Scientist: The surface our minibinder covers on archaeal NusA, a probable transcription termination protein, comprises an N-terminal strand, the following helix and a nearby charged patch.

Target: MATATYDTEMIRTLSMFESLTDVEARDCMMKEDEAYFIVPEGKAGMAIGKGGKVVKKVQNQLGKNVKIFEYKDNLGAFVNNLVSVDIRSLDIQDTEDGKTVEINVSNDNKGQLVGRDGENIDSIRDILKRTHNVNEVTVK

Starting binder: MLEKLMKKKGIDKDSDFAQFARELVGSGNGTFEGYTPEEIRRIRKAFDSIEDLDKFLSLVENPNQ

Structure prediction before any mutation:
Amino acid sequence: MATATYDTEMIRTLSMFESLTDVEARDCMMKEDEAYFIVPEGKAGMAIGKGGKVVKKVQNQLGKNVKIFEYKDNLGAFVNNLVSVDIRSLDIQDTEDGKTVEINVSNDNKGQLVGRDGENIDSIRDILKRTHNVNEVTVK
Amino acid sequence: MLEKLMKKKGIDKDSDFAQFARELVGSGNGTFEGYTPEEIRRIRKAFDSIEDLDKFLSLVENPNQ
Repeated sequence: MATATYDTEMIRTLSMFESLTDVEARDCMMKEDEAYFIVPEGKAGMAIGKGGKVVKKVQNQLGKNVKIFEYKDNLGAFVNNLVSVDIRSLDIQDTEDGKTVEINVSNDNKGQLVGRDGENIDSIRDILKRTHNVNEVTVK
Repeated sequence: MLEKLMKKKGIDKDSDFAQFARELVGSGNGTFEGYTPEEIRRIRKAFDSIEDLDKFLSLVENPNQ
């Protein structure tokens, strides 16, 4: 498995997440108003808990909205987990140094996918770089 | 200090993990570049209480403590 960069805050956050949810997250990413946790396949339900009771503990501890995504080794399947709007098509290309992903959505859905000031698509880019060595993500 | 923390957690001072932990503290920058997820998981499991993990990570952040 490829190596990645971690810092001490990420390690503290992953351990806090596990202590509150009993799910060992694979990775996390902290943004100003949101925190993202990548969990093993099949574990999102446990991390969220009935009625969201478990993930609320994480949200209260962090003071942020929390999003939980199940890891998929298949890149296309994982992109479907990350994207909340219907995808018309995905184009995934291998390059010498990694992968590129092109996400085709309806014009009505582009705004939601991109997010305010591009915040949502930038978060998706950051996640996919870490998980699948994706060097470029475009929206069409 | 690191040796006292490792003794508290029952980490063999001559183990590969003990040497790994010393190298992390010696780097002294709070960042772990080029590590595998499994190597990071070993740290989390070796220092398995929030308190002990925080002590170790604080040494990584500031090794002159």

Colleague: All structures and binding outcomes here come from computation rather than experiment. The binder's strand pairs with target A4 and Y6, while its third and fourth helices cover target I11 and meet the charges of target R12, E18 and E24. This design is our reference until a variant improves on it.

Scientist: Is the interaction likely to be reinforced by changing the binder's Y to K at position 35, R to Q at 44, L to A at 53 and E to A at 61?

Colleague: No, likely severely undermined. No reliable pose emerges. I infer a cost from removing R44's salt bridges to target E18 and E24, L53's packing against target I11 and E61's bridge to target R12, but their shares are inseparable.

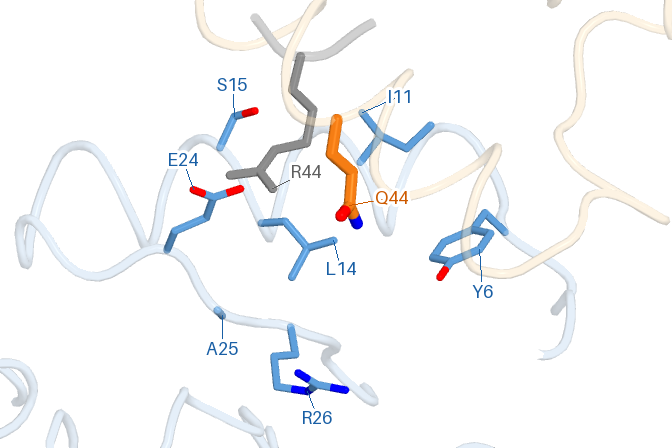
R to Q at 44, overlaid on the earlier pose near target L14, S15 and E24, with the old side chain gray, the new orange and target residues blue. Only one of the repeated predictions is pictured each time, with dashes for its possible hydrogen bonds; a bond that most other predictions lack is treated as absent in the text.

Scientist: What happens with I to M at position 40, K to I at 45, D to Q at 54 and L to Y at 57?

Colleague: Binding probably deteriorates sharply, and placement becomes uncertain. I40 and L57 both cover target I11 in the reference, while K45 and D54 supply salt bridges that neutral replacements cannot.

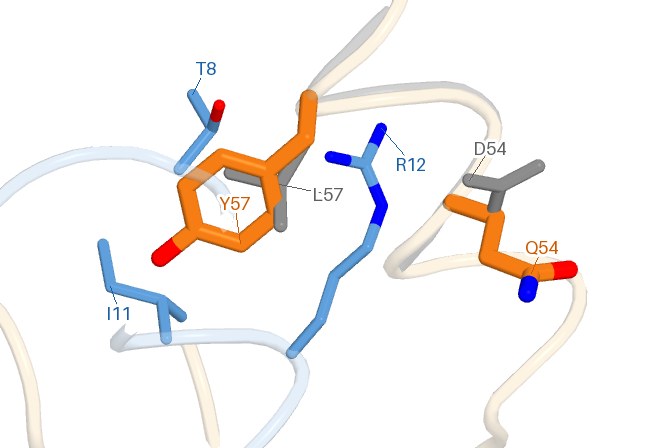
L to Y at 57 and D to Q at 54, overlaid on the earlier pose beside target T8, I11 and R12.

Scientist: With D to S at position 54 and L to I at 57, should we expect improvement?

Colleague: No, expect a steep decline, with no dependable pose. Serine lacks the charge that pairs with target R12, and isoleucine's earlier branching may fit poorly against target T8 and I11.

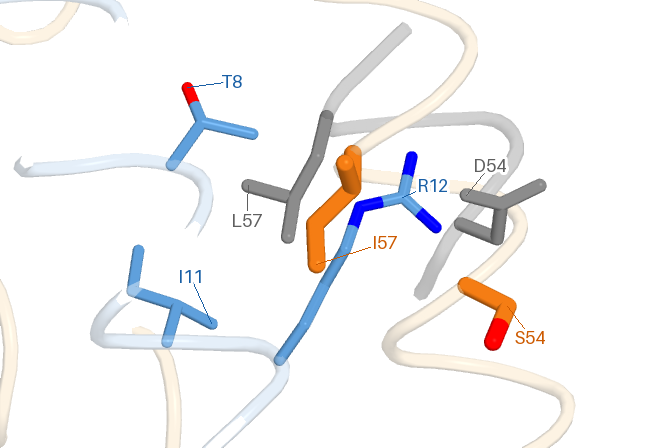
L to I at 57 and D to S at 54, with target T8, I11 and R12.

Scientist: After F to R at position 32, G to L at 34, R to K at 41 and D to W at 54, does it bind more or less avidly?

Colleague: Apparently neither; predicted binding is about level, so the reference stays. The binder shifts, and positions 32 and 41 disengage. New contacts may compensate: L34 meets target T5, W54 lies against target R12 and hydrogen-bonds to target S15, and Y35 pairs with target Y6.

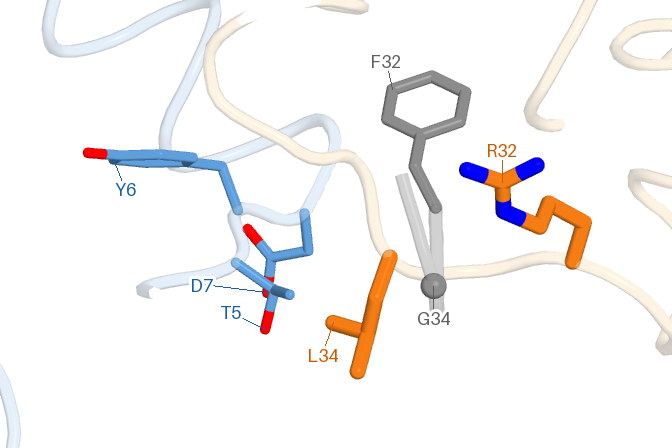
F to R at 32 and G to L at 34 near target T5, Y6 and D7, with the old binder overlaid on the new pose.

Scientist: Briefly: Y to D at position 35, R to K at 44, and binding?

Colleague: Predicted to impair it, leaving the pose unresolved. Lysine keeps the charge but may miss arginine's hydrogen bonds to target L14 and S15. Aspartate, a poor strand former, may disturb pairing with target A4.

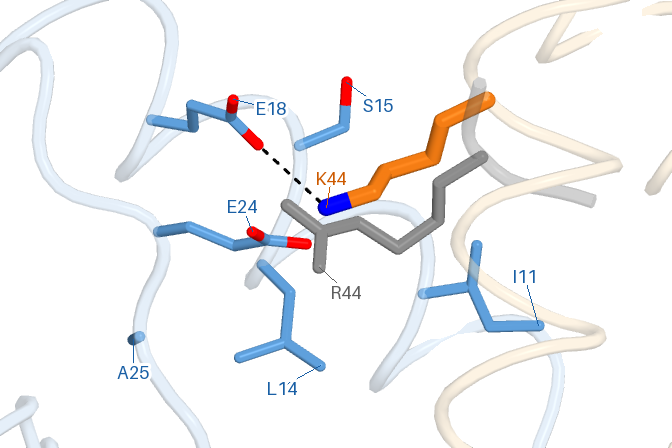
R to K at 44, with target L14, S15, E18 and E24.

Scientist: Does the variant with T to K at position 31 and P to E at 37 retain less affinity than the reference?

Colleague: No, it is predicted to hold more, and becomes the reference. In the third helix, P37 only grazes the target, whereas E37 forms a salt bridge with target R26. That plausibly explains the gain, since position 31 remains peripheral, although R44 loses its bridge to target E24.

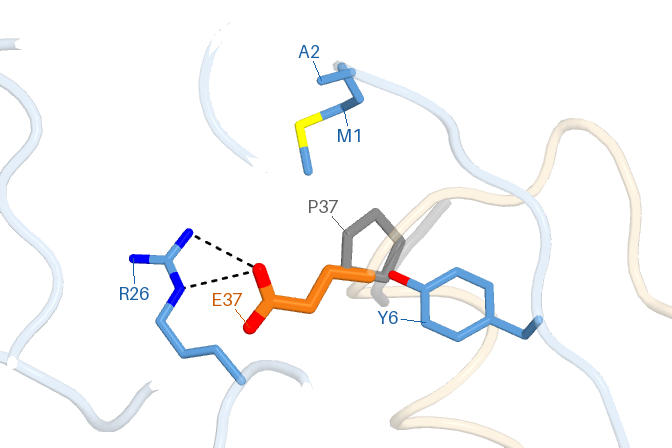
P to E at 37, with target A2, Y6 and R26.

Scientist: Is the interaction likely to be reinforced by T to S at position 36 and I to P at 50?

Colleague: No, likely undermined. Loop residue 36 loses its packing against target M1, and position 50 its faint contact with target S15 and M16. Proline may also disturb the fourth helix.

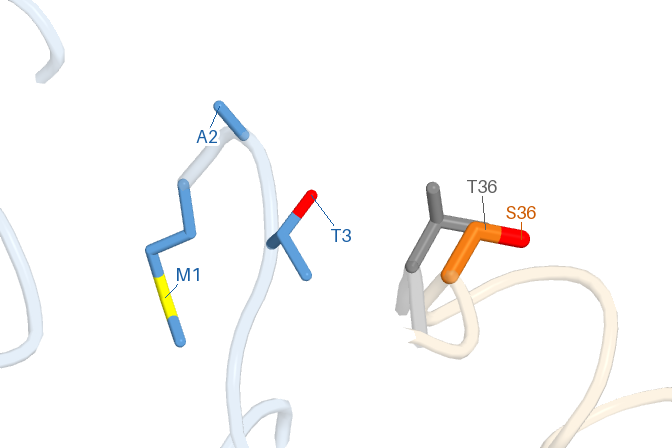
T to S at 36, with target M1, A2 and T3.

Scientist: What happens when the binder carries E to R at position 33 and L to F at 57?

Colleague: Binding probably deteriorates greatly. F57 keeps leucine's partners, but the strand pairing rearranges: Y35 replaces F32 opposite target Y6, and G30 loses its backbone bond to target T8. Either change could be responsible.

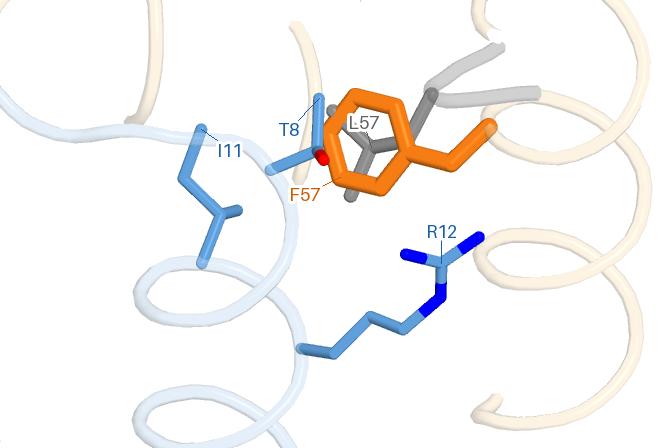
L to F at 57, with target T8, I11 and R12.

Scientist: If we introduce Y to V at position 35 and R to M at 44, should the binder improve?

Colleague: Yes, improvement is expected, and both changes join the reference. Valine suits strands, keeps the backbone bond to target A4 and adds packing against target Y6. Methionine gives up arginine's polar bonds but lies along target I11, L14 and S15. Meanwhile, R41 gains a bridge to target E18 and a bond to target A25's backbone, perhaps taking over the polar role.

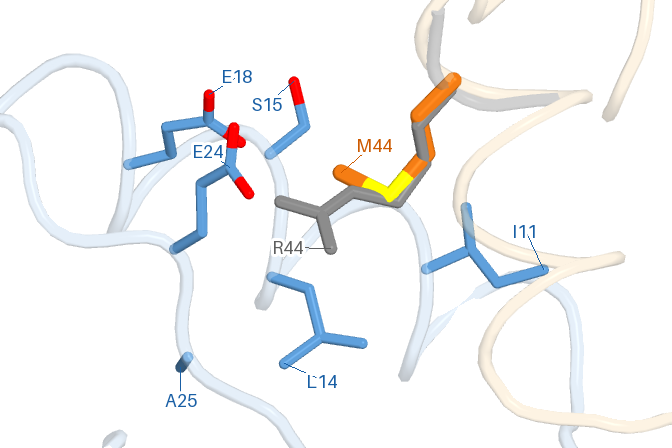
R to M at 44, with target I11, L14, S15 and E18.

Scientist: After G to Q at position 30 and G to I at 34, does it bind more or less avidly?

Colleague: Less avidly, the prediction suggests. The glycines' backbone bonds to target T8 and A4 disappear, as does V35's to target A4. Larger side chains may be hard to accommodate in this strand alignment.

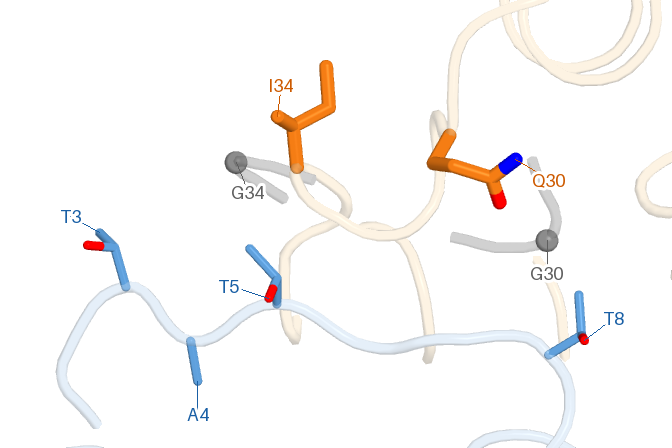
G to I at 34 and G to Q at 30, with target A4, T5 and T8.

Scientist: Briefly: E to D at position 37, D to G at 54, and binding?

Colleague: Predicted to impair it badly. The shorter D37 meets target Y6 instead of target R26, and G54 cannot bridge to target R12. Strand bonds to target A4 also vanish.

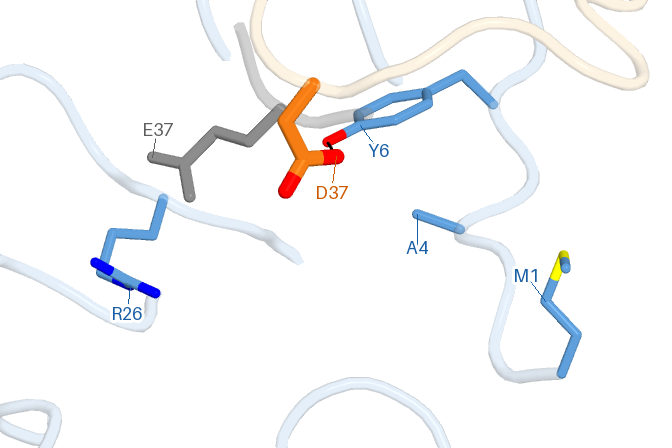
E to D at 37, with target A4, Y6 and R26.

Scientist: Does the variant with R to D at position 41 and D to N at 54 retain less affinity?

Colleague: Yes, far less is predicted, without a trustworthy pose. D41 would put negative charge near target E18 and E24, probably repelling them, while N54 removes the charge facing target R12.

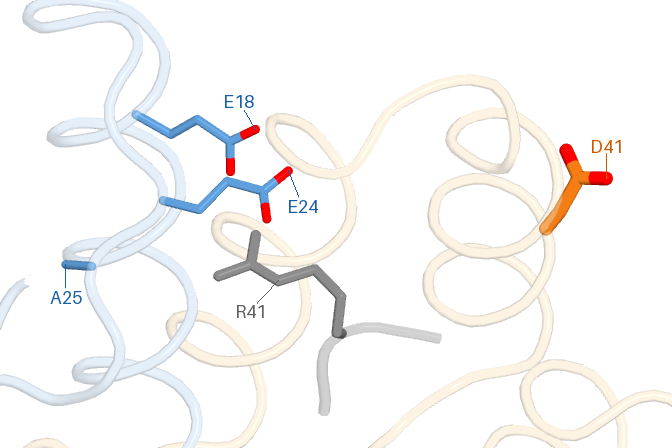
R to D at 41, overlaid on the earlier pose near target E18, E24 and A25.

Scientist: Is the interaction likely to be reinforced by E to M at position 33, G to V at 34, R to N at 41 and L to Q at 57?

Colleague: No, likely heavily undermined. With placement uncertain, I can only infer that losing R41's salt bridges and putting polar glutamine against target I11 contribute.

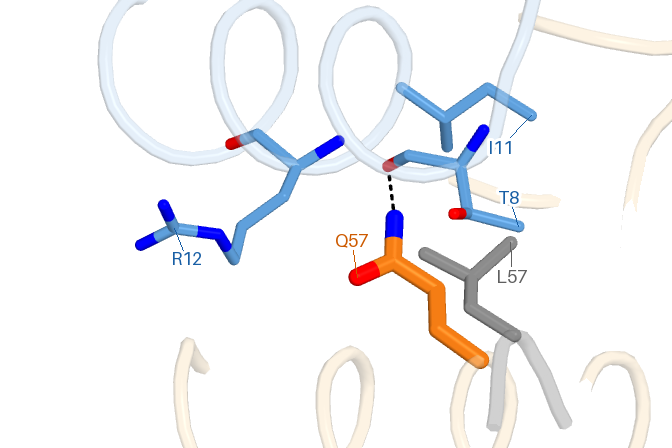
L to Q at 57, with target T8, I11 and R12.

Scientist: What happens with R to H at position 41 and E to L at 61?

Colleague: Binding probably deteriorates markedly. H41 still touches target E24 and A25, and L61 target T8, but both positions lose their salt bridges, suggesting that contact alone is insufficient. Packing around target I11 also thins.

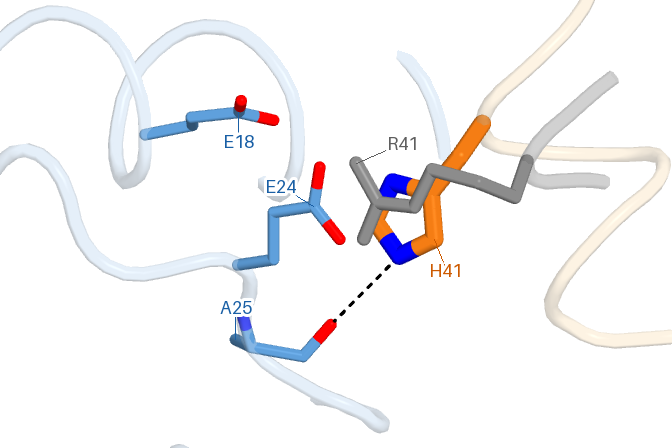
R to H at 41, with target E18, E24 and A25.

Scientist: Should we expect improvement from G to S at position 30, F to H at 32, R to L at 41 and L to I at 57?

Colleague: No, expect a large decline, and no clear pose. Histidine is more polar than the phenylalanine covering target Y6 and I11, and leucine cannot pair with the target's glutamates, though no single cause is isolated.

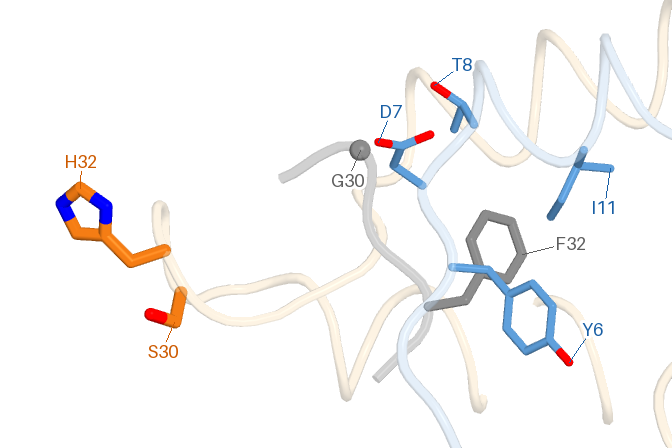
F to H at 32 and G to S at 30, overlaid on the earlier pose near target Y6, T8 and I11.

Scientist: After D to E at position 16, T to S at 36, I to F at 40 and S to E at 58, is binding more or less avid?

Colleague: Much less avid, as modelled. F40 additionally reaches target L14, but backbone bonds to target A4 and T8 are lost, as is position 58's hydrogen bond to target R12. The larger ring may pry the strand away.

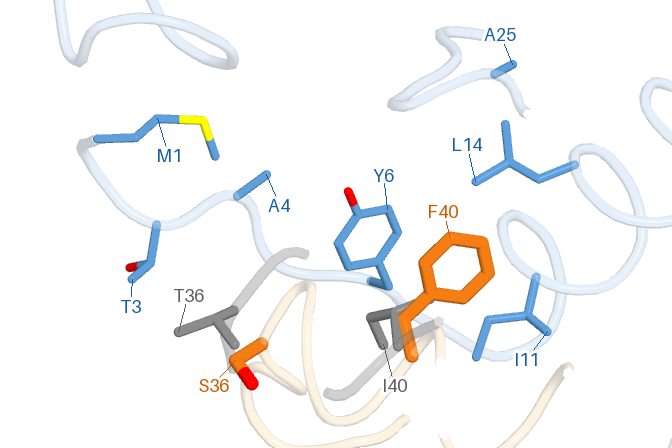
I to F at 40 and T to S at 36, with target A4, Y6, I11 and L14.

Scientist: Briefly: E to A at position 33, G to R at 34, R to H at 41, D to F at 54, and binding?

Colleague: Predicted to impair it severely, with no settled pose. The charged partners of target E18 and E24 at position 41, and of target R12 at 54, are gone, which plausibly contributes.

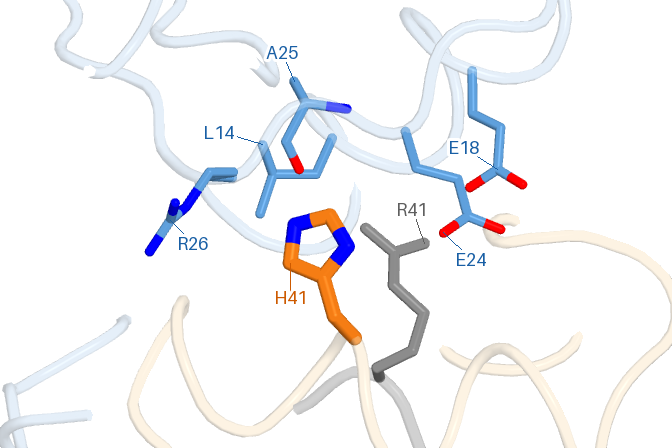
R to H at 41, overlaid on the earlier pose near target E18, E24 and A25.

Scientist: Does the variant with I to V at position 11, L to A at 24, E to Q at 39 and D to E at 54 retain less affinity?

Colleague: No, more is predicted, and all four changes are kept. E54 preserves the bridge to target R12, while binder positions 11, 24 and 39 make no lasting target contact. F32 loses touch with target T8, and L53 with target I11, so the contacts do not explain the gain.

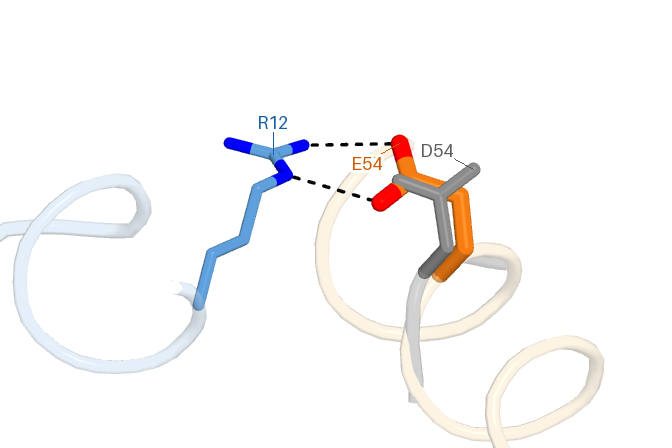
D to E at 54, with target R12.

Scientist: Which design is best overall?

Colleague: That one, predicted to bind far better than the start: MLEKLMKKKGVDKDSDFAQFAREAVGSGNGKFEGVTEEQIRRIMKAFDSIEDLEKFLSLVENPNQ

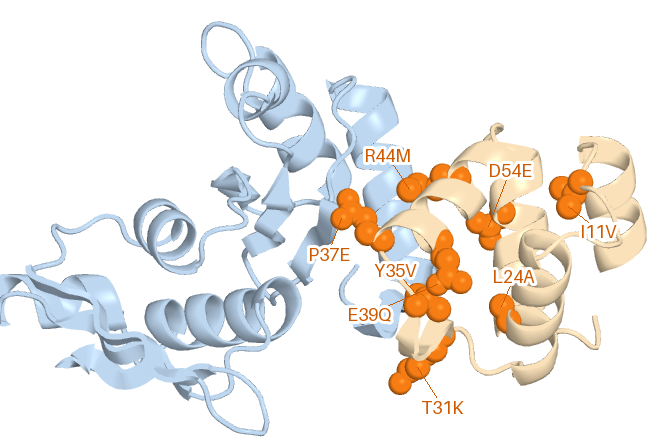
The final complex, with the target pale blue, the binder pale orange and side chains differing from the start as orange spheres.

Scientist: What does this target want from a binder?

Colleague: The predictions favor backbone pairing with target A4, Y6 and T8 through binder G30, F32, G34 and V35. They favor hydrophobic cover for target I11 from F32, I40, M44 and L57, with V60 against target T8. Around that core they favor complementary charges: R41 facing target E18 and E24, glutamate at 37 reaching target R26, and acids at 54 and 61 facing target R12.

They generally disfavor removing those charges, enlarging the glycines, or replacing I40 or L57. These cautions are inferences from grouped changes, and one shifted pose tolerates several such losses, though without a predicted gain.